Nanobody variants against the bacterial UPF0235 protein HUU60_11145

The target was HUU60_11145, a bacterial protein of the UPF0235 family. Its sequence, which may represent a single domain, was: MVIKVKVIPRSAKNSLEETADGSYVARVTAPPIEGAANEAVIKLLAEHFDAAKSRIKLLSGAKSRMKRFELCE

The binder was a 119-residue nanobody (VHH), starting from this sequence: EVQLVESGGGLVQPGGSLTLSCAASGSIYGFPNMAWYRQAPGKKRELVAGIKWSGRTKYMDSVKGRFTISRDNAKNSVYLQMNSLRAEDTAVYYCAASKKGRSSYFSYWGQGTLVTVSS

Predicted starting complex, target first:
């Protein structure tokens, strides 16, 4: 399953919310450093879906606020 | 708009089987938490079985080994296979869903489907 996520770094807390347009908004406390934000989003997705972090891979958007992740079965 | 539509309820003899189905809509990625609840007359609504998007399940003790919850994430559907039915299983069964992965509360509910176990 491919999941679209808009990432908002330097937030007060970590949260994940589904939007009406079929994406998530991930608010993360992590700074807007590529690896840190990606790891924080992977953790949020893993907790949300009750899935191992290894099932979640960044597909695209490494330099973008709009990222795509794959959640493998 | 979220909609949950249950089906499969009916009258069945003790020892019989039924399969309940619930079709959910209103989430592109599906619901991280889905469950079946039931309510018998004069009793509190109780959790029967829950299932995570990942397939991880939980059951109330009285239905373990007799009931199986499953889900089809591609269809946004959840099922309850009920075997070895007993009179005490008579209740209105409700499908429930949450968009929040870590919440124990369910915000979305179906209309209910009646299961009657009687001779």
């Amino acid at each position: 399953m491919v999941i679209k996520v808009k990432v908002i770094p330097r937030s007060a807390k970590n949260s994940l919310e589904e939007t009406a347009d079929g994406s998530y908004v991930a608010r993360v406390t992590a700074p807007p450093i590529e690896g840190a934000a990606n790891e924080a989003v992977i953790k949020l997705l893993a907790e949300h879906f009750d899935a191992a972090k290894s099932r979640i891979k960044l597909l695209s958007g490494a330099k973008s606020r709009m990222k795509r992740f794959e959640l493998c079965e | 708009e979220v909609q949950l539509v249950e089906s499969g309820g009916g009258l069945v003899q003790p020892g019989g089987s039924l399969t309940l189905s619930c079709a959910a809509s209103g989430s592109i990625y599906g619901f991280p938490n889905m469950a079946w609840y039931r309510q018998a007359p004069g009793k509190k609504r109780e959790l029967v079985a829950g299932i995570k998007w990942s397939g991880r399940t939980k059951y109330m003790d009285s239905v373990k080994g007799r009931f199986t919850i499953s889900r089809d994430n591609a269809k946004n559907s959840v099922y309850l296979q009920m075997n070895s039915l007993r009179a005490e299983d008579t209740a209105v069964y409700y499908c429930a869903a949450s968009k929040k992965g870590r919440s124990s509360y369910f915000s979305y509910w179906g209309q209910g489907t009646l299961v009657t176990v009687s001779s």

The site on the target combined the end of a helix (Glu47, His48, Phe49), the following loop (Asp50, Ala51) and nearby Arg55 with the stretch from Glu18 to Tyr24 and residues near both ends of the chain. Numbering is sequential along each chain and follows no antibody scheme. All structures were generated by modelling, and the effects on binding were predicted from them without measurement. Each variant was built on, and compared with, the best design so far, called the reference.

The first variant carried Arg102Tyr in the binder's CDR3, where the arginine formed a salt bridge with target Glu47. With this replacement in place, the target was predicted to be engaged worse than by the starting design, which remained the reference. The variant could not be placed reliably on the target. Loss of the charge pair may have contributed, since tyrosine is neutral.

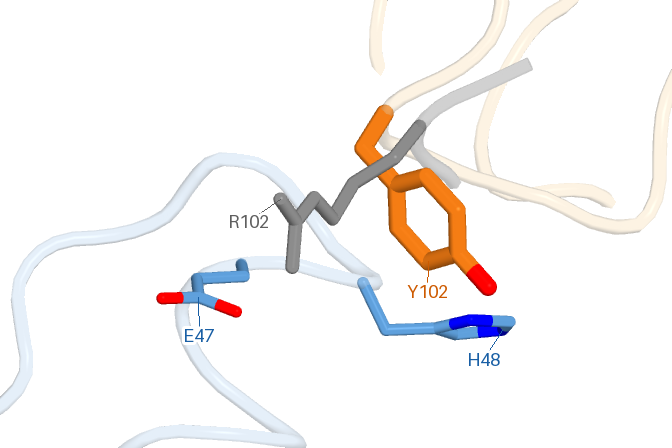
Arg102Tyr near target Glu47 and His48, with the old side chain in gray, the new one in orange and target residues in blue. In every panel, a dashed line is a polar contact in that particular model; the description keeps to bonds found in a majority of the models.

Ile28Ser, Tyr29His and Trp53Ile were tried together. In CDR1, Ile28 touched target Gly22, while Tyr29 lay against Met1, Ile3, Gly22, Ser23 and Tyr24 and hydrogen-bonded to the backbone of Lys4 and Gly22. In CDR2, Trp53 rested on target Met1, Phe49 and Leu71. The modelled complex was likely looser than that of the reference, and no dependable binding orientation emerged. All three replacements reduced nonpolar surface, a plausible cause, though their effects could not be separated.

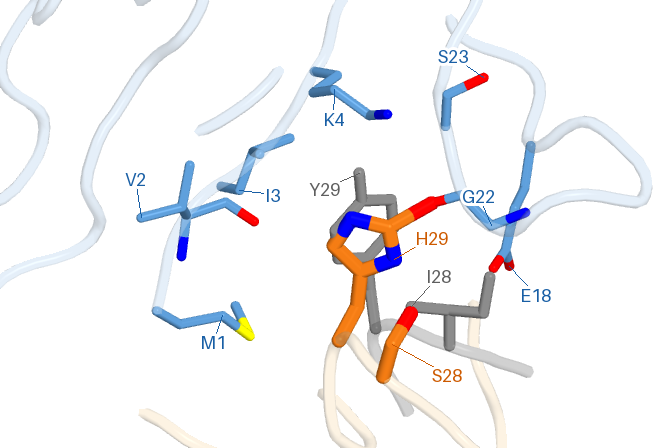
Tyr29His and Ile28Ser with target Met1 to Lys4, Glu18, Gly22 and Ser23.

Gly30Ile added a branched side chain in CDR1, where the glycine had only grazed target Glu18. Scoring placed its predicted binding above the reference, and it was carried forward. Ile30 settled against target Met1 and Phe49, and covering these nonpolar residues probably supplied the gain. The surrounding loop also adjusted. Binder Tyr29 left target Met1, Ile3 and Lys4 and hydrogen-bonded to the backbone of Ala20, while binder Ile28 and Pro32 picked up target Asp21 and Phe49, respectively.

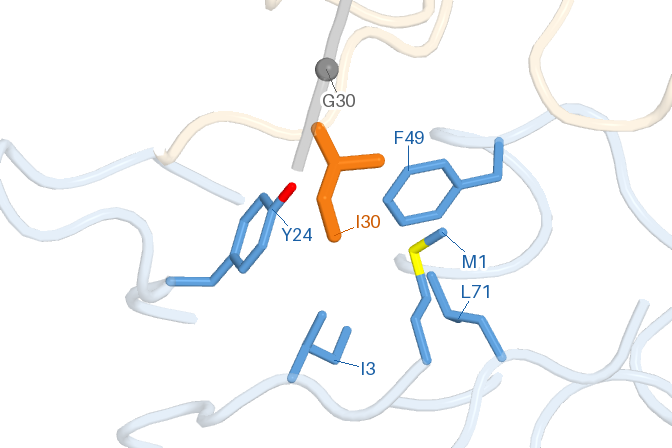
Gly30Ile with target Met1, Ile3, Tyr24, Phe49 and Leu71.

Tyr29Asn replaced the CDR1 tyrosine that now bonded to the backbone of target Ala20 and leaned on Gly22. Computationally, this binder bound very unfavorably compared with the reference and was set aside. Its position on the target was uncertain. Asparagine can form hydrogen bonds, but it probably lacked the reach and broad packing surface of an aromatic ring.

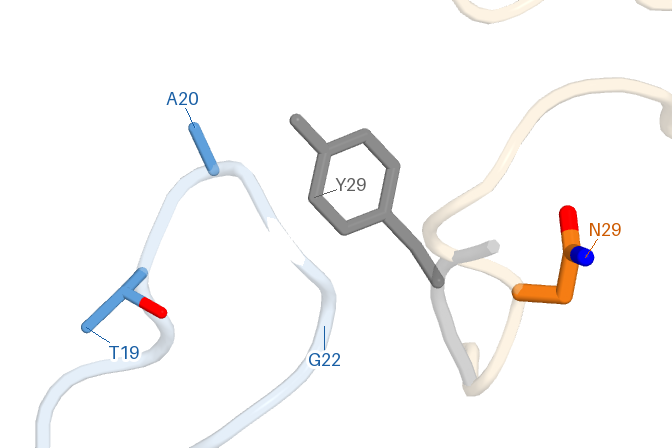
Tyr29Asn with target Thr19, Ala20 and Gly22.

Tyr29Phe removed only the hydroxyl from the same tyrosine and was paired with Ser54Met in CDR2. Ser54 touched target Ala51, hydrogen-bonded to the backbone of Asp50 and used its own backbone to bond with Arg55. With both replacements in place, predicted engagement of the target was better than for the reference, and both were kept. Phe29 lost the hydrogen bond but rested on target Ala20, while Met54 extended across Ala51, Arg55, Leu71 and Glu73. The wider packing may have outweighed the lost polar contacts, although neither replacement was isolated.

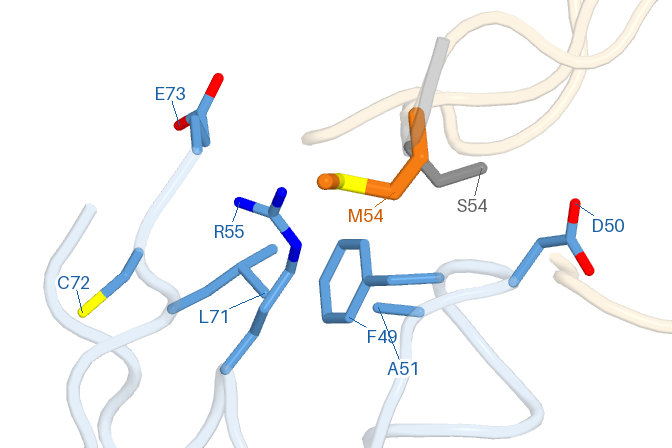
Ser54Met among target Phe49 to Ala51, Arg55 and Leu71 to Glu73.

Arg56Gly removed a CDR2 side chain that lay along target Asp50 and formed a salt bridge with it. The complex was predicted to be much looser than with the reference, so the arginine stayed. Modelling gave no trustworthy arrangement of the two proteins. Glycine offers neither charge nor side-chain packing, which suggested that the pairing with Asp50 was an important anchor.

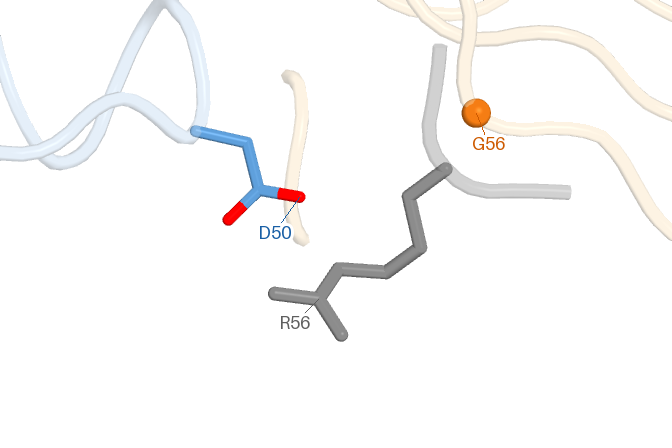
Arg56Gly beside target Asp50.

Phe29Tyr was combined with Lys99Arg and Arg102Lys in CDR3. In the reference, Phe29 touched target Ala20, Lys99 touched target Glu18, and Arg102 formed its salt bridge with target Glu47. The computed ranking put this variant above the reference, and all three replacements were adopted. Tyr29 recovered its bond to the Ala20 backbone and its contact with Gly22. Arg99 stayed against Glu18, hydrogen-bonded to the backbone of target Thr19 and bonded through its own backbone to target His48. Lys102 made no lasting contact, so the Glu47 salt bridge appeared dispensable in this setting. The added hydrogen bonds were a likely source of the gain, but the credit belonged to the set.

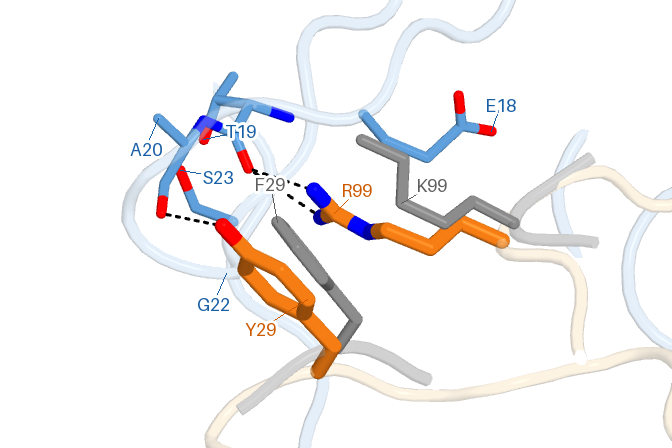
Lys99Arg and Phe29Tyr with target Glu18, Thr19, Ala20, Gly22 and Ser23.

Arg56Asp reversed the charge of the CDR2 residue paired with target Asp50. In the calculations, this binder compared very poorly with the reference and was dropped. Asp56 found no stable partner, and binder Lys52 also lost its contact with Asp50. A short acidic side chain could not replace the salt bridge and may have been repelled. Together with the glycine result, this pointed to a need for positive charge here.

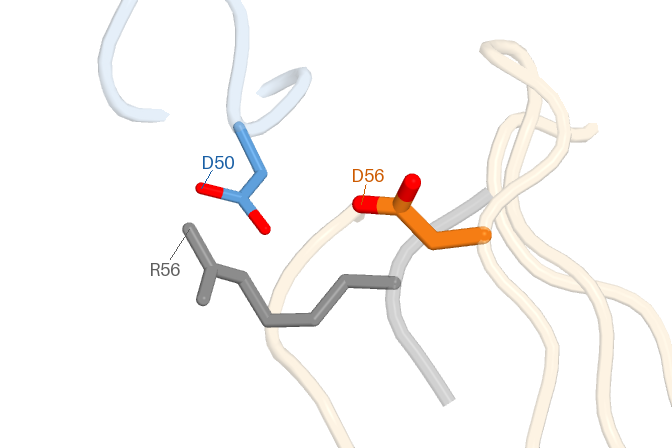
Arg56Asp beside target Asp50.

Met54Pro changed the CDR2 residue lying against target Ala51, Arg55 and Leu71. With proline in place, the target was predicted to be engaged far worse than by the reference, which was retained. Pro54 touched only target Glu73. Binder Ile30 and Trp53 both came away from target Phe49, and binder Pro32 left His48. New salt bridges from binder Lys52 to target Asp50 and from binder Arg99 to target Glu18 did not compensate. Proline restricts the backbone and lacks an amide hydrogen, so it probably forced a loop shape that fitted the site poorly.

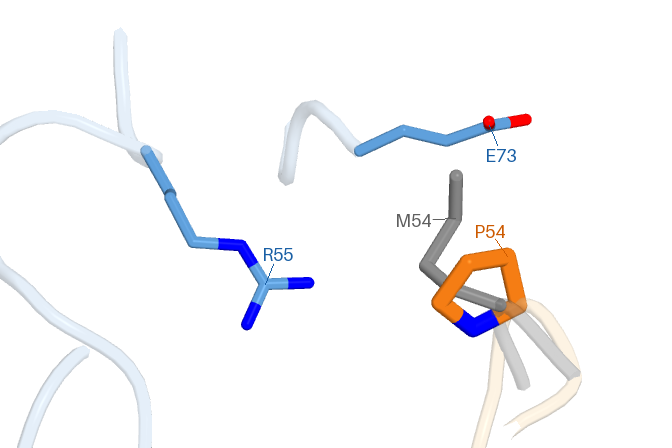
Met54Pro with target Arg55 and Glu73, with the old binder laid onto the new pose.

Pro32Asn altered the CDR1 proline seated on target His48 and Phe49. The resulting complex was expected to be far looser than that of the reference, and the replacement was not kept. Asn32 still touched Phe49 but no longer met His48. That modest change in contacts did not fully explain so large a drop. The proline may also have held CDR1 in a shape suited to binding.

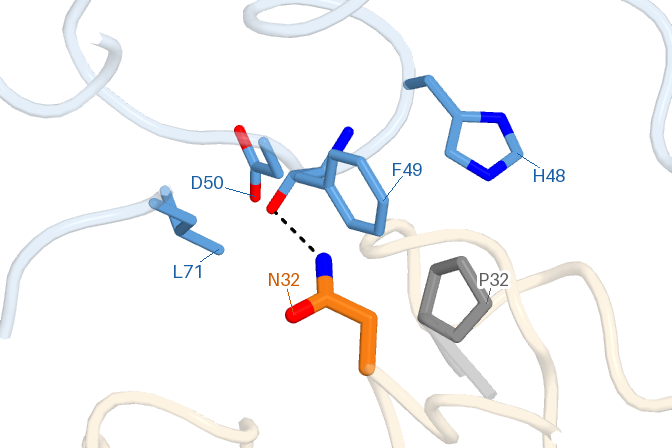
Pro32Asn with target His48, Phe49, Asp50 and Leu71.

Ile30Gly, Met54Ser and Gly101Val changed one residue in each CDR. Ile30 had covered target Met1 and Phe49, Met54 had contacted target Ala51, Arg55 and Leu71, and the backbone of Gly101 had bonded to target His48. Scoring put predicted binding far below the reference, and none was adopted. The binder shifted on the target. Gly30 had no consistent contact, Ser54 bonded to target Glu73, and Val101 lay on target Phe49, Ala51 and Leu71, with a backbone bond to Phe49. Binder Tyr29 and Pro32 lost target Ala20 and His48, respectively. Removing Ile30 probably contributed, given its earlier benefit alone, but the other replacements may have mattered too.

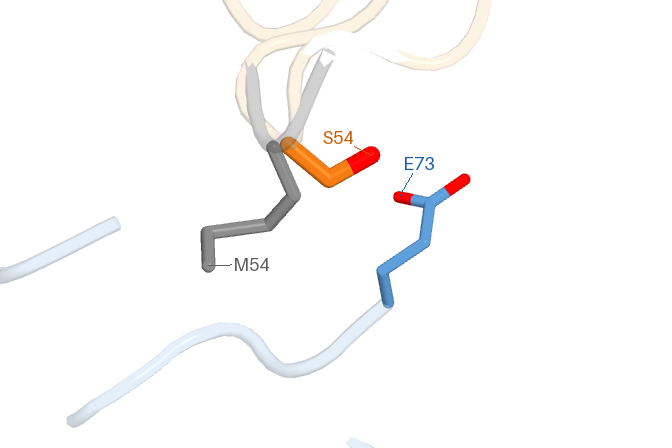
Met54Ser near target Glu73, with the old binder laid onto the new pose.

Another variant combined Ile30Val, Asn33Thr and Met54Ser. Ile30 and Met54 had the contacts just described, while Asn33 in CDR1 had no regular partner on the target. Computationally, it bound unfavorably compared with the reference and was not taken further. Val30 still reached target Met1 and Phe49, and Thr33 remained without a steady contact. Ser54 touched target Ala51 and hydrogen-bonded with Asp50 and Arg55, but did not reach Leu71. Thinner packing from the smaller side chains was one possible cause, though no single replacement could be blamed.

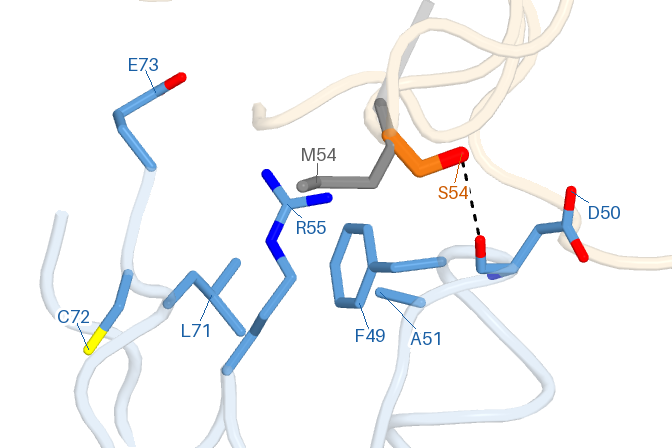
Met54Ser among target Phe49 to Ala51, Arg55 and Leu71 to Glu73.

Ile30Thr, Pro32Leu and Arg56Lys were made together. Ile30 had lain on target Met1 and Phe49, Pro32 on His48 and Phe49, and Arg56 had paired with Asp50. With these in place, modelled engagement was far worse than for the reference, which stood. No reliable complex was obtained, so contacts could not explain the result. Threonine added polarity at a nonpolar patch, leucine removed a backbone restraint, and lysine kept the charge without arginine's forked hydrogen-bonding group. Any of these might have been costly.

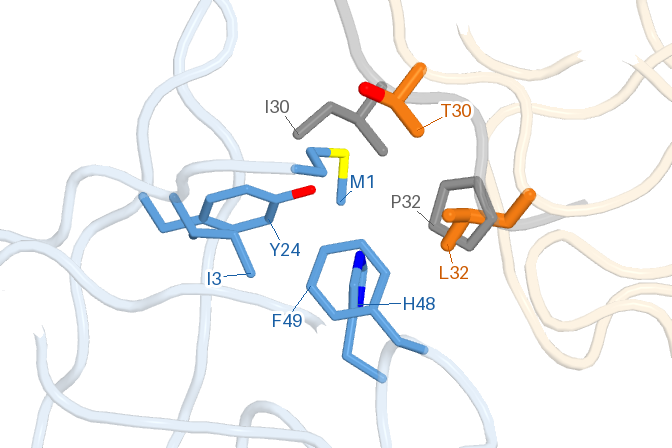
Pro32Leu and Ile30Thr with target Met1, Ile3, Tyr24, His48 and Phe49.

Lys100His replaced a CDR3 lysine that lay against target Glu18 and formed a salt bridge with it. The predicted complex was much looser than with the reference, so the lysine was retained. His100 only brushed target Glu18 and His48. Binder Tyr29 also lost its bond to target Ala20 and its contact with Gly22, and binder Pro32 left Phe49. Histidine is shorter and mostly uncharged at neutral pH, so it probably could not secure this edge of the interface.

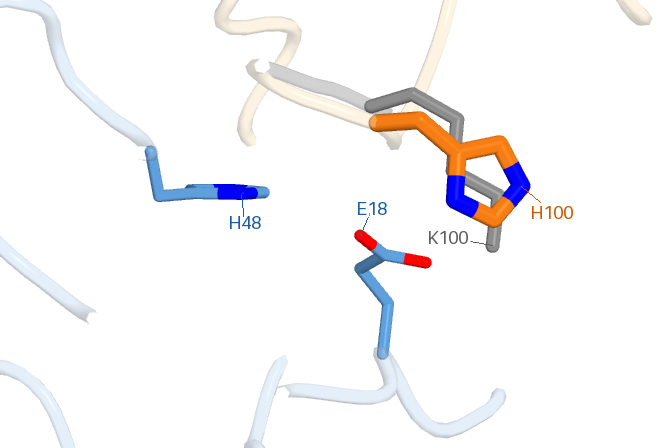
Lys100His with target Glu18 and His48.

Met54Gly removed the CDR2 side chain that contacted target Ala51, Arg55 and Leu71. Scoring placed the variant above the reference in predicted binding, and it became the new reference. The backbone of Gly54 hydrogen-bonded to the backbone of target Phe49 and to Arg55. Binder Trp53 exchanged target Met1 and Glu73 for Ala51 and Arg55, and binder Ile30 reached Leu71, although the bond from binder Gly101 to target His48 was lost. Glycine probably let the loop sit close enough for backbone bonding while its neighbors took over the methionine's packing. Such a role for backbone freedom also fitted the poor result with proline.

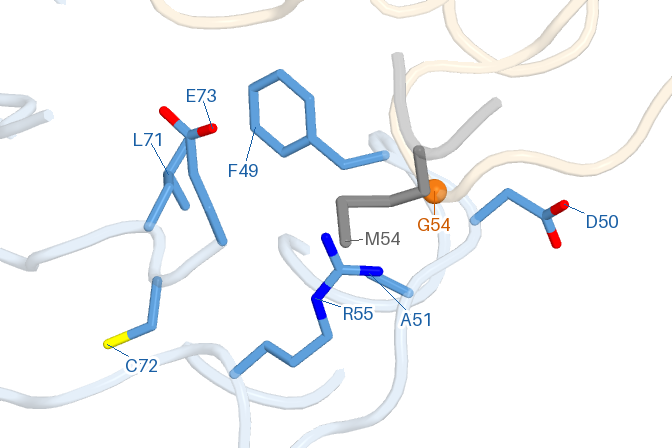
Met54Gly among target Phe49 to Ala51, Arg55 and Leu71 to Glu73.

Pro32Asn, Trp53Leu and Gly101Val were then combined. Pro32 sat on target His48 and Phe49, Trp53 spanned target Phe49, Ala51, Arg55 and Leu71, and Gly101 made only glancing contact with target His48. By computation, this binder bound far less favorably than the reference and was discarded. Its placement could not be established. Pro32Asn had been very costly alone and might have sufficed, leaving the effects of the smaller residue at 53 and the larger one at 101 unresolved.

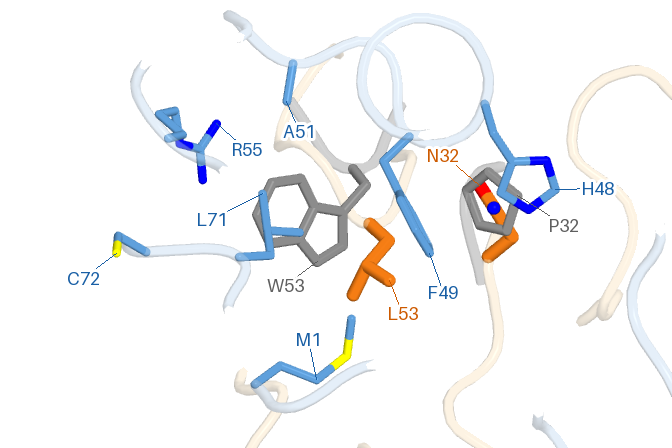
Trp53Leu and Pro32Asn with target Met1, His48, Phe49, Ala51, Arg55, Leu71 and Cys72.

Pro32Tyr put an aromatic ring where the proline met target His48 and Phe49. With tyrosine there, the target was predicted to be engaged much less well than by the reference, and proline was kept. The binder moved, with Tyr32 lying on target Met1, Phe49 and Leu71 and hydrogen-bonding to Arg55. Binder Ile30 lost Phe49 and Leu71, binder Lys52 left Asp50, and binder Arg56 came near the similarly charged target Arg55. The ring appeared to win its contacts by displacing a better arrangement.

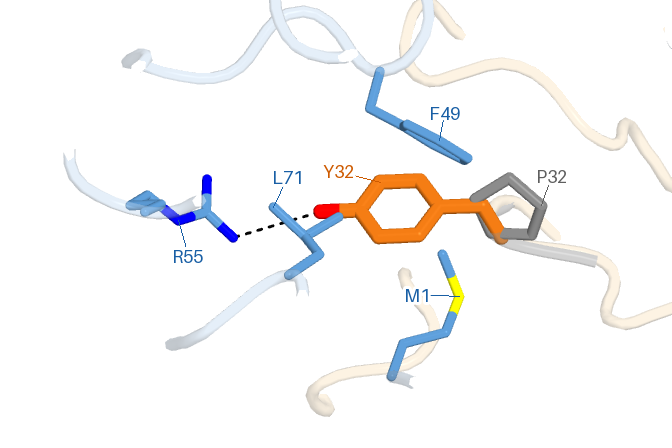
Pro32Tyr with target Met1, Phe49, Arg55 and Leu71, with the old binder laid onto the new pose.

Pro32Ser was paired with Arg99Pro. Along with the proline on target His48 and Phe49, this changed the CDR3 arginine that touched target Glu18 and bonded to Thr19 and His48. The complex was computed to be far looser than that of the reference, and neither replacement was kept. No convincing binding geometry was found. Serine may have made CDR1 too flexible, while proline removed arginine's hydrogen-bond donors and may have bent CDR3.

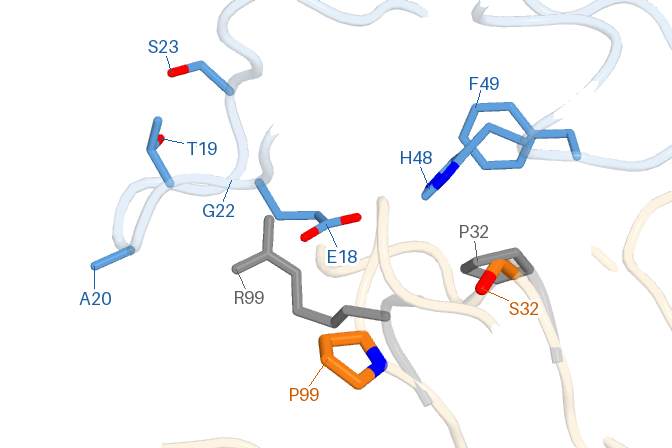
Arg99Pro and Pro32Ser with target Glu18 to Ala20, Gly22, Ser23, His48 and Phe49, with the variant laid onto the earlier design's pose.

Pro32Arg introduced a long, charged side chain at the same CDR1 contact with target His48 and Phe49. Scoring ranked its predicted binding far below the reference, which was unchanged. Arg32 lay against His48 and hydrogen-bonded to its backbone, but did not contact Phe49. As with asparagine and tyrosine, the new residue seemed unable to reproduce proline's compact, rigid fit against both target residues.

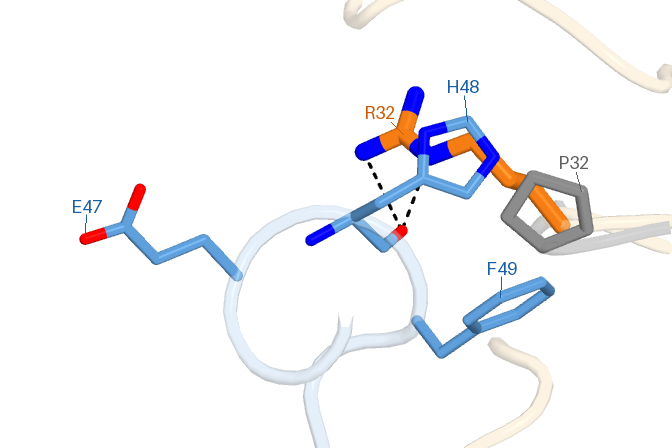
Pro32Arg with target Glu47, His48 and Phe49.

The best design overall was the reference established by Met54Gly. It differed from the start by Gly30Ile, Ser54Gly, Lys99Arg and Arg102Lys, ranked far above it in predicted binding, and had a confidently modelled interface. Its sequence was: EVQLVESGGGLVQPGGSLTLSCAASGSIYIFPNMAWYRQAPGKKRELVAGIKWGGRTKYMDSVKGRFTISRDNAKNSVYLQMNSLRAEDTAVYYCAASRKGKSSYFSYWGQGTLVTVSS

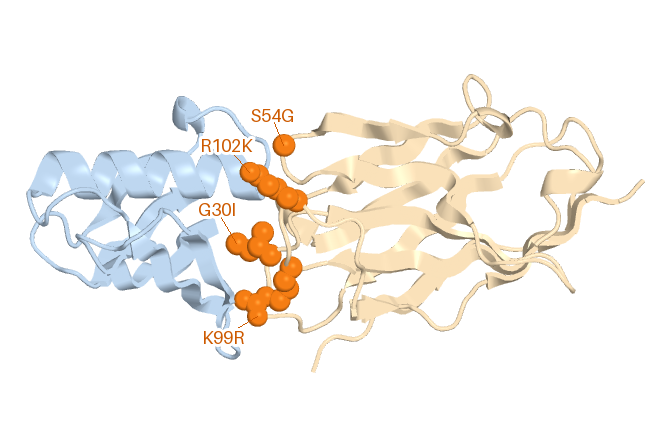
The whole final complex, with the target in pale blue, the binder in pale orange and the side chains that differ from the start as orange spheres.

The predictions favored a binder that covered the nonpolar patch formed by target Met1, Phe49 and Leu71. Isoleucine at binder position 30 and tryptophan at 53 supplied much of that cover, although the tryptophan was never replaced alone. Proline at 32 fitted against target His48 and Phe49, and every variant lacking it fared far worse. Glycine was preferred at 54, where it allowed backbone hydrogen bonds and apparently left room for its neighbors. Position 29 favored an aromatic ring beside target Ala20 and Gly22, with tyrosine adding a hydrogen bond.

Around this core, the predictions favored long, positively charged side chains facing the target's acidic residues: binder Arg56 at Asp50, and binder Lys100 and Arg99 near Glu18. A salt bridge to target Glu47 was not required in the best design. The changes to avoid were removing or reversing the charge at 56, histidine at 100, a small polar residue at 29, proline at 54 and replacement of Pro32. New contacts were generally a poor trade when they pulled the binder's core residues away from target His48 and Phe49.